Side-chain changes in a nanobody against a SnoaL-like protein

The target was a SnoaL-like domain-containing protein.

Target sequence: MQALEKTLAQRTAFADTWIGAWNSRDLDRVLALYAEDSEMVSDKIIKLGFDPNGRLRGKDNLRAYWGRALPLRPKLHFTLINAFVSPDSLVVFYRDELGHEICEYLRLNADGKIVQGSANHLHG

Starting nanobody sequence: AVQLQASGGGFVQPGGSLRLSCAASGFTFSYFAMGWFRQAPGKEREFVSAISVANTVTYYADSVKGRFTISRDNSKNTVYLQMNSLRAEDTATYYCAALDPAALYLDDPEKYDYWGQGTQVTVSS

Structure prediction before any mutation:
């Protein structure tokens, strides 16, 4: 019980931090949560023309991608609904400022940095 | 300059209550998870409680669970620790601290970037 309870508390607190970082619109705070070699998968990567398969790797590429995406959403605001956990990952379930619900899968390394992420939309 | 000003300590009888406050300045308080730690003379600093950035999560050491309640008011840049049913073994200097935003581990004091000066709590008959 204690080991699972601690993991859930830590991963849910991480989800809260991740949501808060995005809501601050401070890209440096967002990127601080990510490992240098992290990978991101999202339909938005395709839509913004960064990769035809919607996949980016590396903090420099993520900075370029999110640096272009953020100005397009000046009213960005995420509301945490819940968090789900596994031994090395979490899913952040949240609602955005347009009412869309998203499940963000985040896999963490031993240092607690995101090494793999994907944005998963309900109703596309 | 970053400051964490802890207050509200004092002398109390066993079974009594105290409320600690920690006022923050010099950084964006709402971006940081906050923790309380304590240290008794001759002992290592130990984790007491933590609260996430939007107070969605509270987490407690087993020794204080059910007796202590952590809370925060982001409009006042303040974190609180309500301590009920106090015992002699709760006697310690209590420190508030701000967690590195990139850190995962809520109970690891080495992951906390900013520390308050502490406030003394003494529980005695």
């Amino acid at each position: 019980m204690q080991a699972l309870e601690k993991t859930l508390a830590q991963r849910t607190a991480f989800a809260d931090t991740w949501i808060g970082a995005w809501n601050s619109r401070d890209l440096d705070r967002v990127l601080a949560l990510y490992a240098e070699d992290s990978e991101m998968v999202s339909d938005k990567i395709i839509k913004l023309g960064f990769d035809p398969n919607g996949r980016l790797r590396g903090k420099d590429n993520l900075r370029a991608y999110w640096g272009r995406a953020l100005p397009l959403r000046p009213k960005l605001h995420f509301t945490l609904i819940n968090a789900f956990v596994s031994p090395d990952s979490l899913v952040v379930f949240y609602r955005d400022e347009l009412g869309h619900e998203i499940c963000e899968y985040l896999r963490l390394n031993a240092d607690g940095k995101i090494v793999q992420g994907s944005a998963n939309h309900l109703h596309g | 300059a970053v400051q964490l000003q802890a207050s509200g300590g004092g002398f109390v009888q066993p079974g009594g209550s105290l409320r600690l406050s920690c006022a923050a300045s010099g950084f964006t308080f709402s971006y940081f998870a906050m923790g309380w730690f304590r240290q008794a003379p001759g002992k290592e600093r130990e984790f007491v409680s933590a609260i996430s950035v939007a107070n969605t999560v509270t987490y407690y050491a087993d020794s204080v669970k059910g007796r202590f309640t952590i809370s925060r008011d982001n409009s006042k840049n303040t974190v609180y620790l309500q301590m009920n049913s106090l015992r002699a073994e709760d006697t310690a200097t209590y420190y508030c601290a701000a967690l590195d935003p990139a850190a995962l581990y809520l109970d690891d004091p080495e992951k906390y970037d900013y520390w308050g000066q502490g406030t003394q709590v003494t529980v005695s008959s």

Nothing here was measured in an experiment: all structures and binding effects were predicted by computation.

Round 1 made the change Ala54→Ser in the binder's CDR2 (numbering is sequential along each chain), where alanine only grazed target Asp16. The variant ranked higher and became the reference, the design that later changes were built on and compared with. Ser54 hydrogen-bonded to Asp16 through both backbone and side chain, and binder Leu106 gained a backbone hydrogen bond to target Gln10. A small hydroxyl donor probably suited the nearby carboxylate.

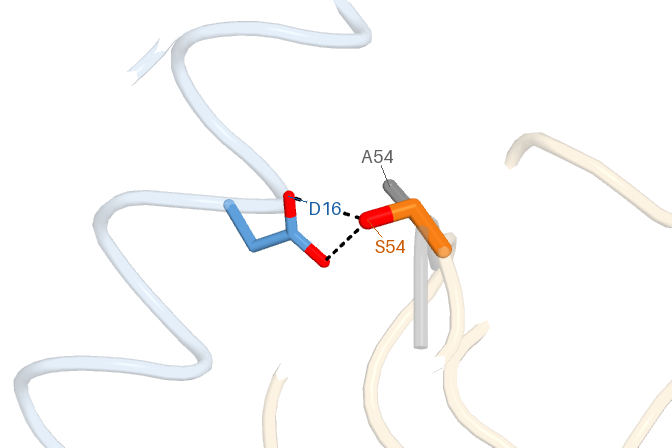
Ala54→Ser beside target Asp16, with the old side chain gray, the new one orange and the target blue. Only one of the repeated predictions is pictured each time, with dashes for its possible hydrogen bonds; a bond that most other predictions lack is treated as absent in the text.

Round 2 tried Tyr59→Pro in CDR2. The tyrosine lay against Glu5, Lys6 and Ala9 on a target helix. The change was predicted to be very harmful, and the nanobody could no longer be placed with confidence. Proline lacks the broad aromatic face and also restricts the backbone, either of which could have mattered.

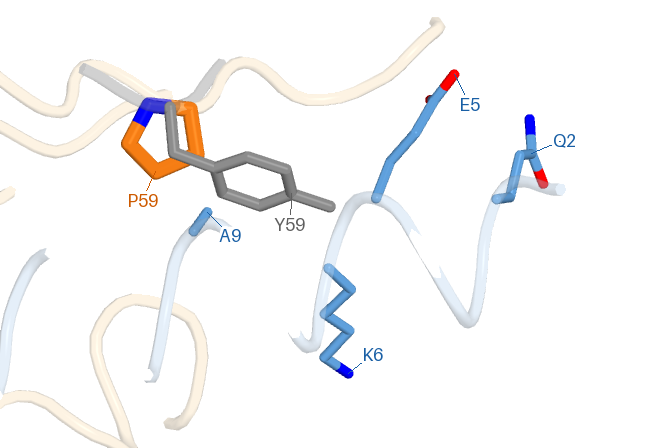
Tyr59→Pro with target Gln2, Glu5, Lys6 and Ala9.

Round 3 introduced Asp107→Gln in CDR3, replacing a residue that rested on target Lys6 and formed a salt bridge with it. This design ranked far lower and had no reliable binding geometry. Glutamine is longer and neutral, so the loss of charge pairing was a likely cause.

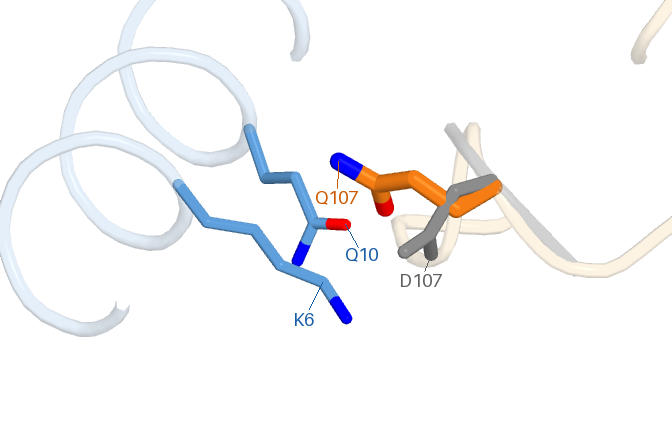
Asp107→Gln laid onto the reference pose, near target Lys6 and Gln10.

Round 4 combined Ser52→Tyr/Asp107→Gln. In CDR2, Ser52 sat against target Ala13 and Asp16 and hydrogen-bonded to the latter, while binder Asp107 paired with target Lys6. The pair came out far behind in the prediction, with its position on the target uncertain. Since Asp107→Gln had been very damaging alone, the result said little about the tyrosine.

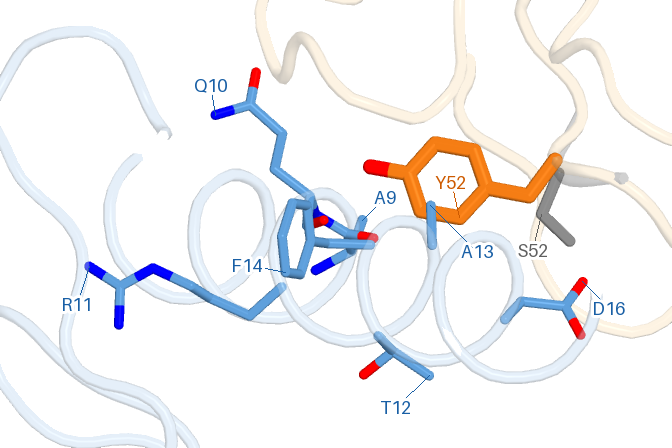
Ser52→Tyr laid onto the reference pose, with target Ala9 through Phe14 and Asp16.

Round 5 tested Phe32→Trp/Tyr59→Ser. Phe32 in CDR1 had no lasting contact with the target, whereas Tyr59 covered target Glu5, Lys6 and Ala9. By the model, this variant was much less likely to bind, and no dependable complex emerged. Loss of the ring at position 59 would fit both this result and the proline one, although the tryptophan could have contributed.

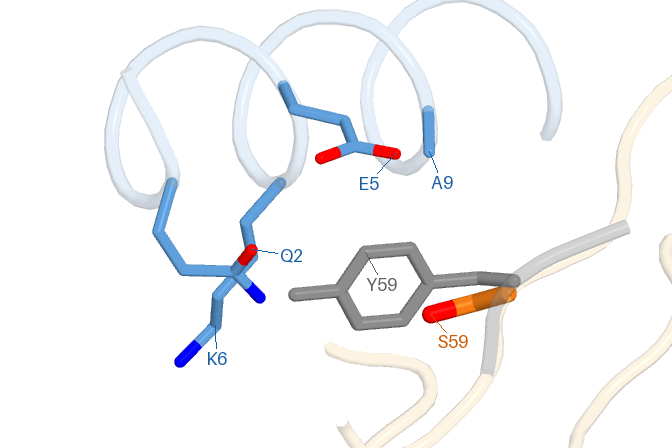
Tyr59→Ser laid onto the reference pose, near target Gln2, Glu5, Lys6 and Ala9.

Round 6 made the change Leu106→Ile in CDR3. Leucine nestled against target Ala9, Gln10 and Ala13, with its backbone hydrogen-bonded to Gln10. The swap was expected to hurt badly and left the binding mode unresolved. The two side chains match in size and are both hydrophobic, which pointed to shape: isoleucine branches closer to the backbone and may have fitted poorly against the helix.

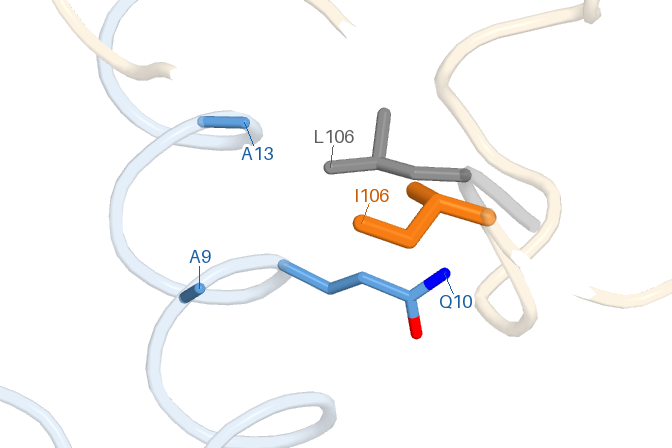
Leu106→Ile with target Ala9, Gln10 and Ala13.

Round 7 took Ser52→Tyr alone, replacing the serine that touched target Ala13 and hydrogen-bonded to Asp16. It ranked far below the reference, so this change was damaging even with binder Asp107 intact. No trustworthy contacts could be read, but a large ring probably could not fit where serine had, or put its hydroxyl in the same place.

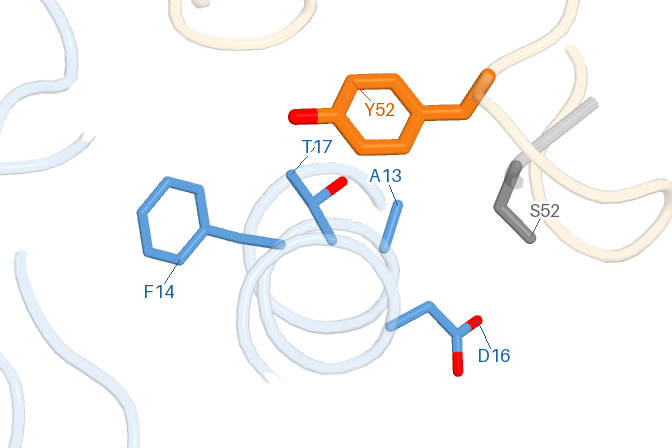
Ser52→Tyr with target Ala13, Phe14, Asp16 and Thr17.

Round 8 tried Leu106→Tyr, at the binder position facing target Ala9, Gln10 and Ala13. The prediction put it far behind and offered no convincing placement. Alanines let a partner approach a helix closely, and the longer, rigid tyrosine may have prevented that approach.

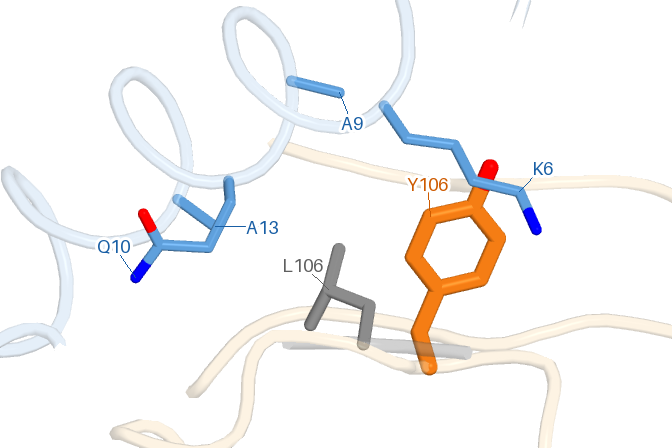
Leu106→Tyr with target Lys6, Ala9, Gln10 and Ala13.

Round 9 paired Val57→Ile/Leu106→Tyr. Val57 in CDR2 contacted target Ala9, Thr12 and Ala13, sharing the alanines with binder Leu106. The combination was predicted to be very harmful, and the complex was poorly defined. The isoleucine did not rescue the tyrosine, but its own effect could not be separated out.

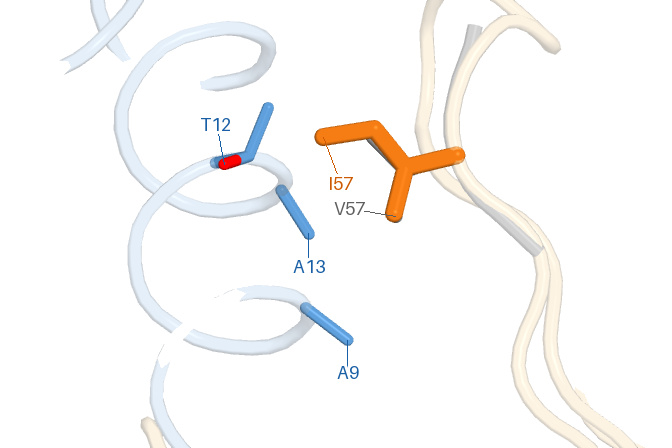
Val57→Ile laid onto the reference pose, with target Ala9, Thr12 and Ala13.

Round 10 introduced Asn55→Gly in CDR2, where asparagine made no consistent target contact. The design ranked far higher and became the reference, now carrying Ser54 and Gly55. Glycine only brushed target Asp16, and binder Thr56 lost its hydrogen bond to that residue, so the contacts did not explain the gain. Glycine allows backbone angles that strain other residues, and it may have eased the turn of the loop.

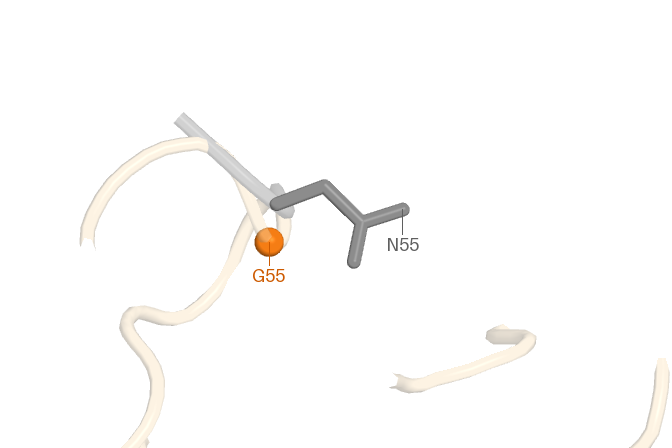
Asn55→Gly, with no target residue near enough to be drawn.

Round 11 tested Asp107→Asn, at the salt bridge to target Lys6. The model judged it much less likely to bind and could not settle on a pose. Asparagine keeps nearly the shape of aspartate without its charge. Together with the glutamine result, this suggested that the negative charge itself was needed.

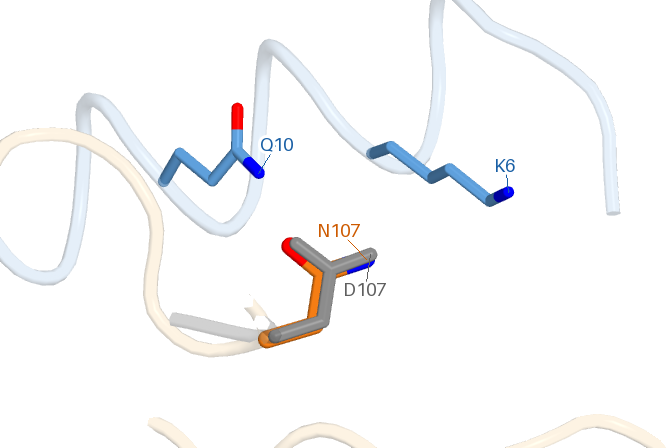
Asp107→Asn near target Lys6 and Gln10.

Round 12 combined Phe32→Tyr/Ala33→Thr in CDR1, where neither original residue touched the target steadily. The variant came out ahead in the prediction, and both changes joined the reference. Tyr32 still had no stable contact, Thr33 lightly touched target Thr17, and binder Leu104 gained packing against target Arg11. The nanobody may have seated itself a little differently, but neither change could be credited alone.

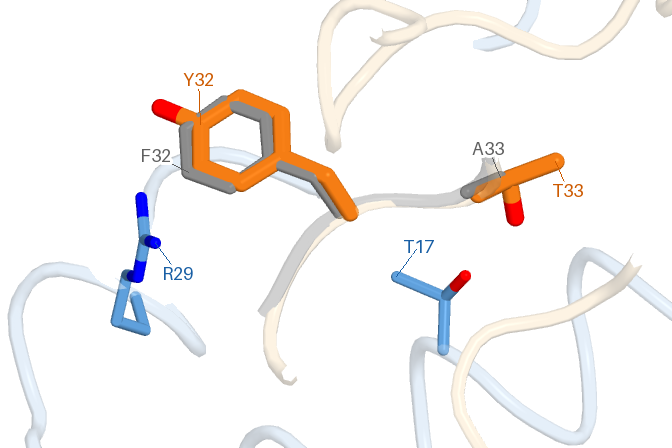
Phe32→Tyr/Ala33→Thr with target Thr17 and Arg29.

Round 13 made the change Tyr32→Asn, removing a ring that had no regular partner on the target. It ranked about the same, and the reference kept Tyr32. Asn32 also made no steady contact. Elsewhere, binder Ala102 gained packing against target Ala32, and binder Tyr105 gained a hydrogen bond to the backbone of target Ala110, without net benefit. An aromatic ring appeared dispensable at binder position 32.

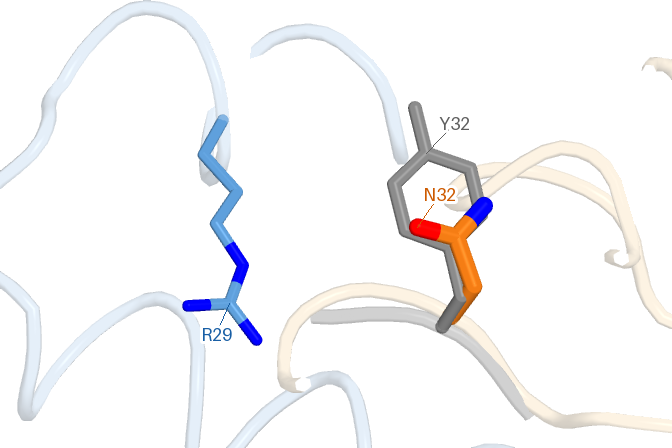
Tyr32→Asn near target Arg29.

Round 14 tried Val57→Ile/Leu106→Phe, altering the binder side chains that met over target Ala9 and Ala13. These changes were expected to hurt greatly and gave no credible docking. Phenylalanine lacks the hydroxyl of tyrosine, so ring bulk at position 106 was a plausible shared problem, though Ile57 might also have been responsible.

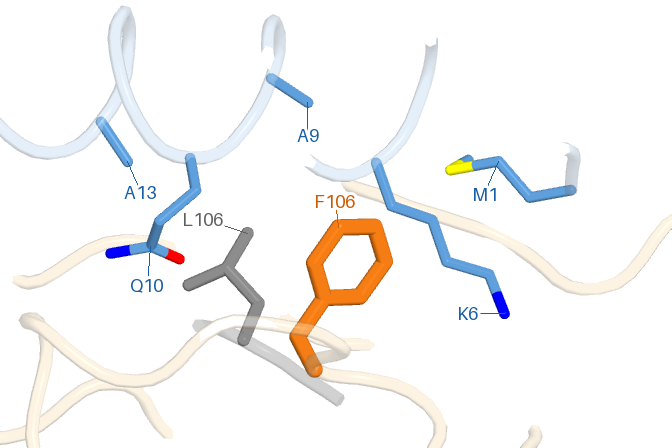
Leu106→Phe with target Met1, Lys6, Ala9, Gln10 and Ala13.

Round 15 introduced Val57→His, where valine rested on target Ala9, Thr12 and Ala13. The variant ranked much lower, with no secure position on the target. That patch is rich in methyl groups and probably suited a compact hydrophobic residue better than a larger polar ring.

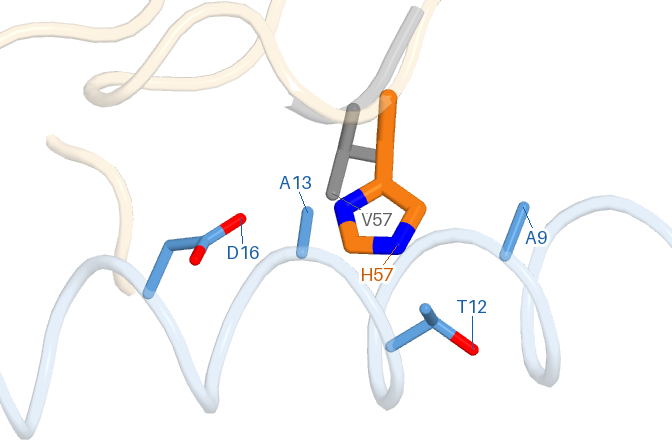
Val57→His with target Ala9, Thr12, Ala13 and Asp16.

Round 16 tested Leu106→His, again replacing the leucine against target Ala9, Gln10 and Ala13. It fell far behind in the prediction, and its contacts could not be assigned. Isoleucine, tyrosine and histidine had each fared badly as single changes here, which suggested that the site depended on leucine's particular shape.

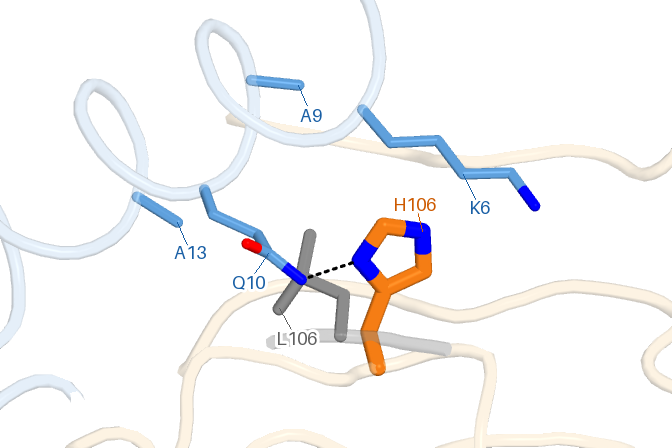
Leu106→His with target Lys6, Ala9, Gln10 and Ala13.

Round 17 made the change Tyr105→Arg in CDR3, where tyrosine only skimmed target Gln10 and Ala110. It was predicted to be harmless but no improvement, so the reference stood. Arg105 brought a positive charge close to target Lys6, and binder Leu104 lost its packing against target Gln10 and Arg11. The contacts did not explain why this cost so little, although a loosely engaged position may leave a flexible side chain room to adjust.

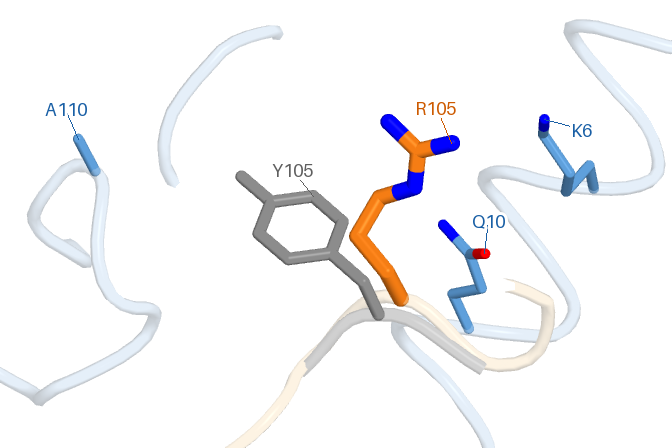
Tyr105→Arg with target Lys6, Gln10 and Ala110.

The best design overall was the one from round 12, carrying Phe32→Tyr/Ala33→Thr/Ala54→Ser/Asn55→Gly. It ranked far higher than the start, and its interface was predicted with confidence.

Final nanobody sequence: AVQLQASGGGFVQPGGSLRLSCAASGFTFSYYTMGWFRQAPGKEREFVSAISVSGTVTYYADSVKGRFTISRDNSKNTVYLQMNSLRAEDTATYYCAALDPAALYLDDPEKYDYWGQGTQVTVSS

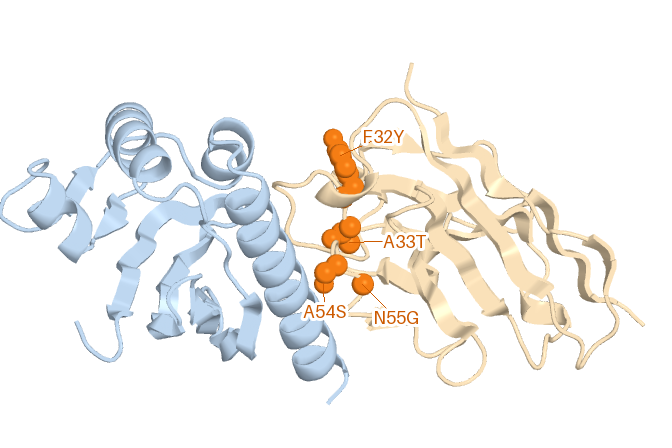
The whole final complex, with the target pale blue, the binder pale orange and the side chains that differ from the start as orange spheres.

The predictions favored a binder that fitted closely along the target's helical stretch from Glu5 to Thr17. Around target Ala9 and Ala13, this meant a compact hydrophobic residue at binder position 57 and specifically leucine at 106, with the ring of Tyr59 extending over target Glu5 and Lys6. Target Lys6 called for a negative charge at binder position 107. Target Asp16 was well served by small hydrogen-bonding residues, binder Ser52 and Ser54, along with the backbone of Val53, and glycine was preferred to asparagine at neighboring position 55.

Other contacts in the final model came from positions that were never varied. Binder Leu104 sat among target Gln10, Arg11, Phe14, Leu108 and Gly112, and framework Lys65 formed a salt bridge with target Glu5. Binder Tyr31 lay against target Ser24 and Arg29, and binder Ala102 against target Lys113.

Binder positions 32 and 105 allowed some variation. The changes to avoid, by these predictions, were a bulky ring at 52, a polar ring at 57, loss of the aromatic side chain at 59, replacement of the leucine at 106 and removal of the charge at 107.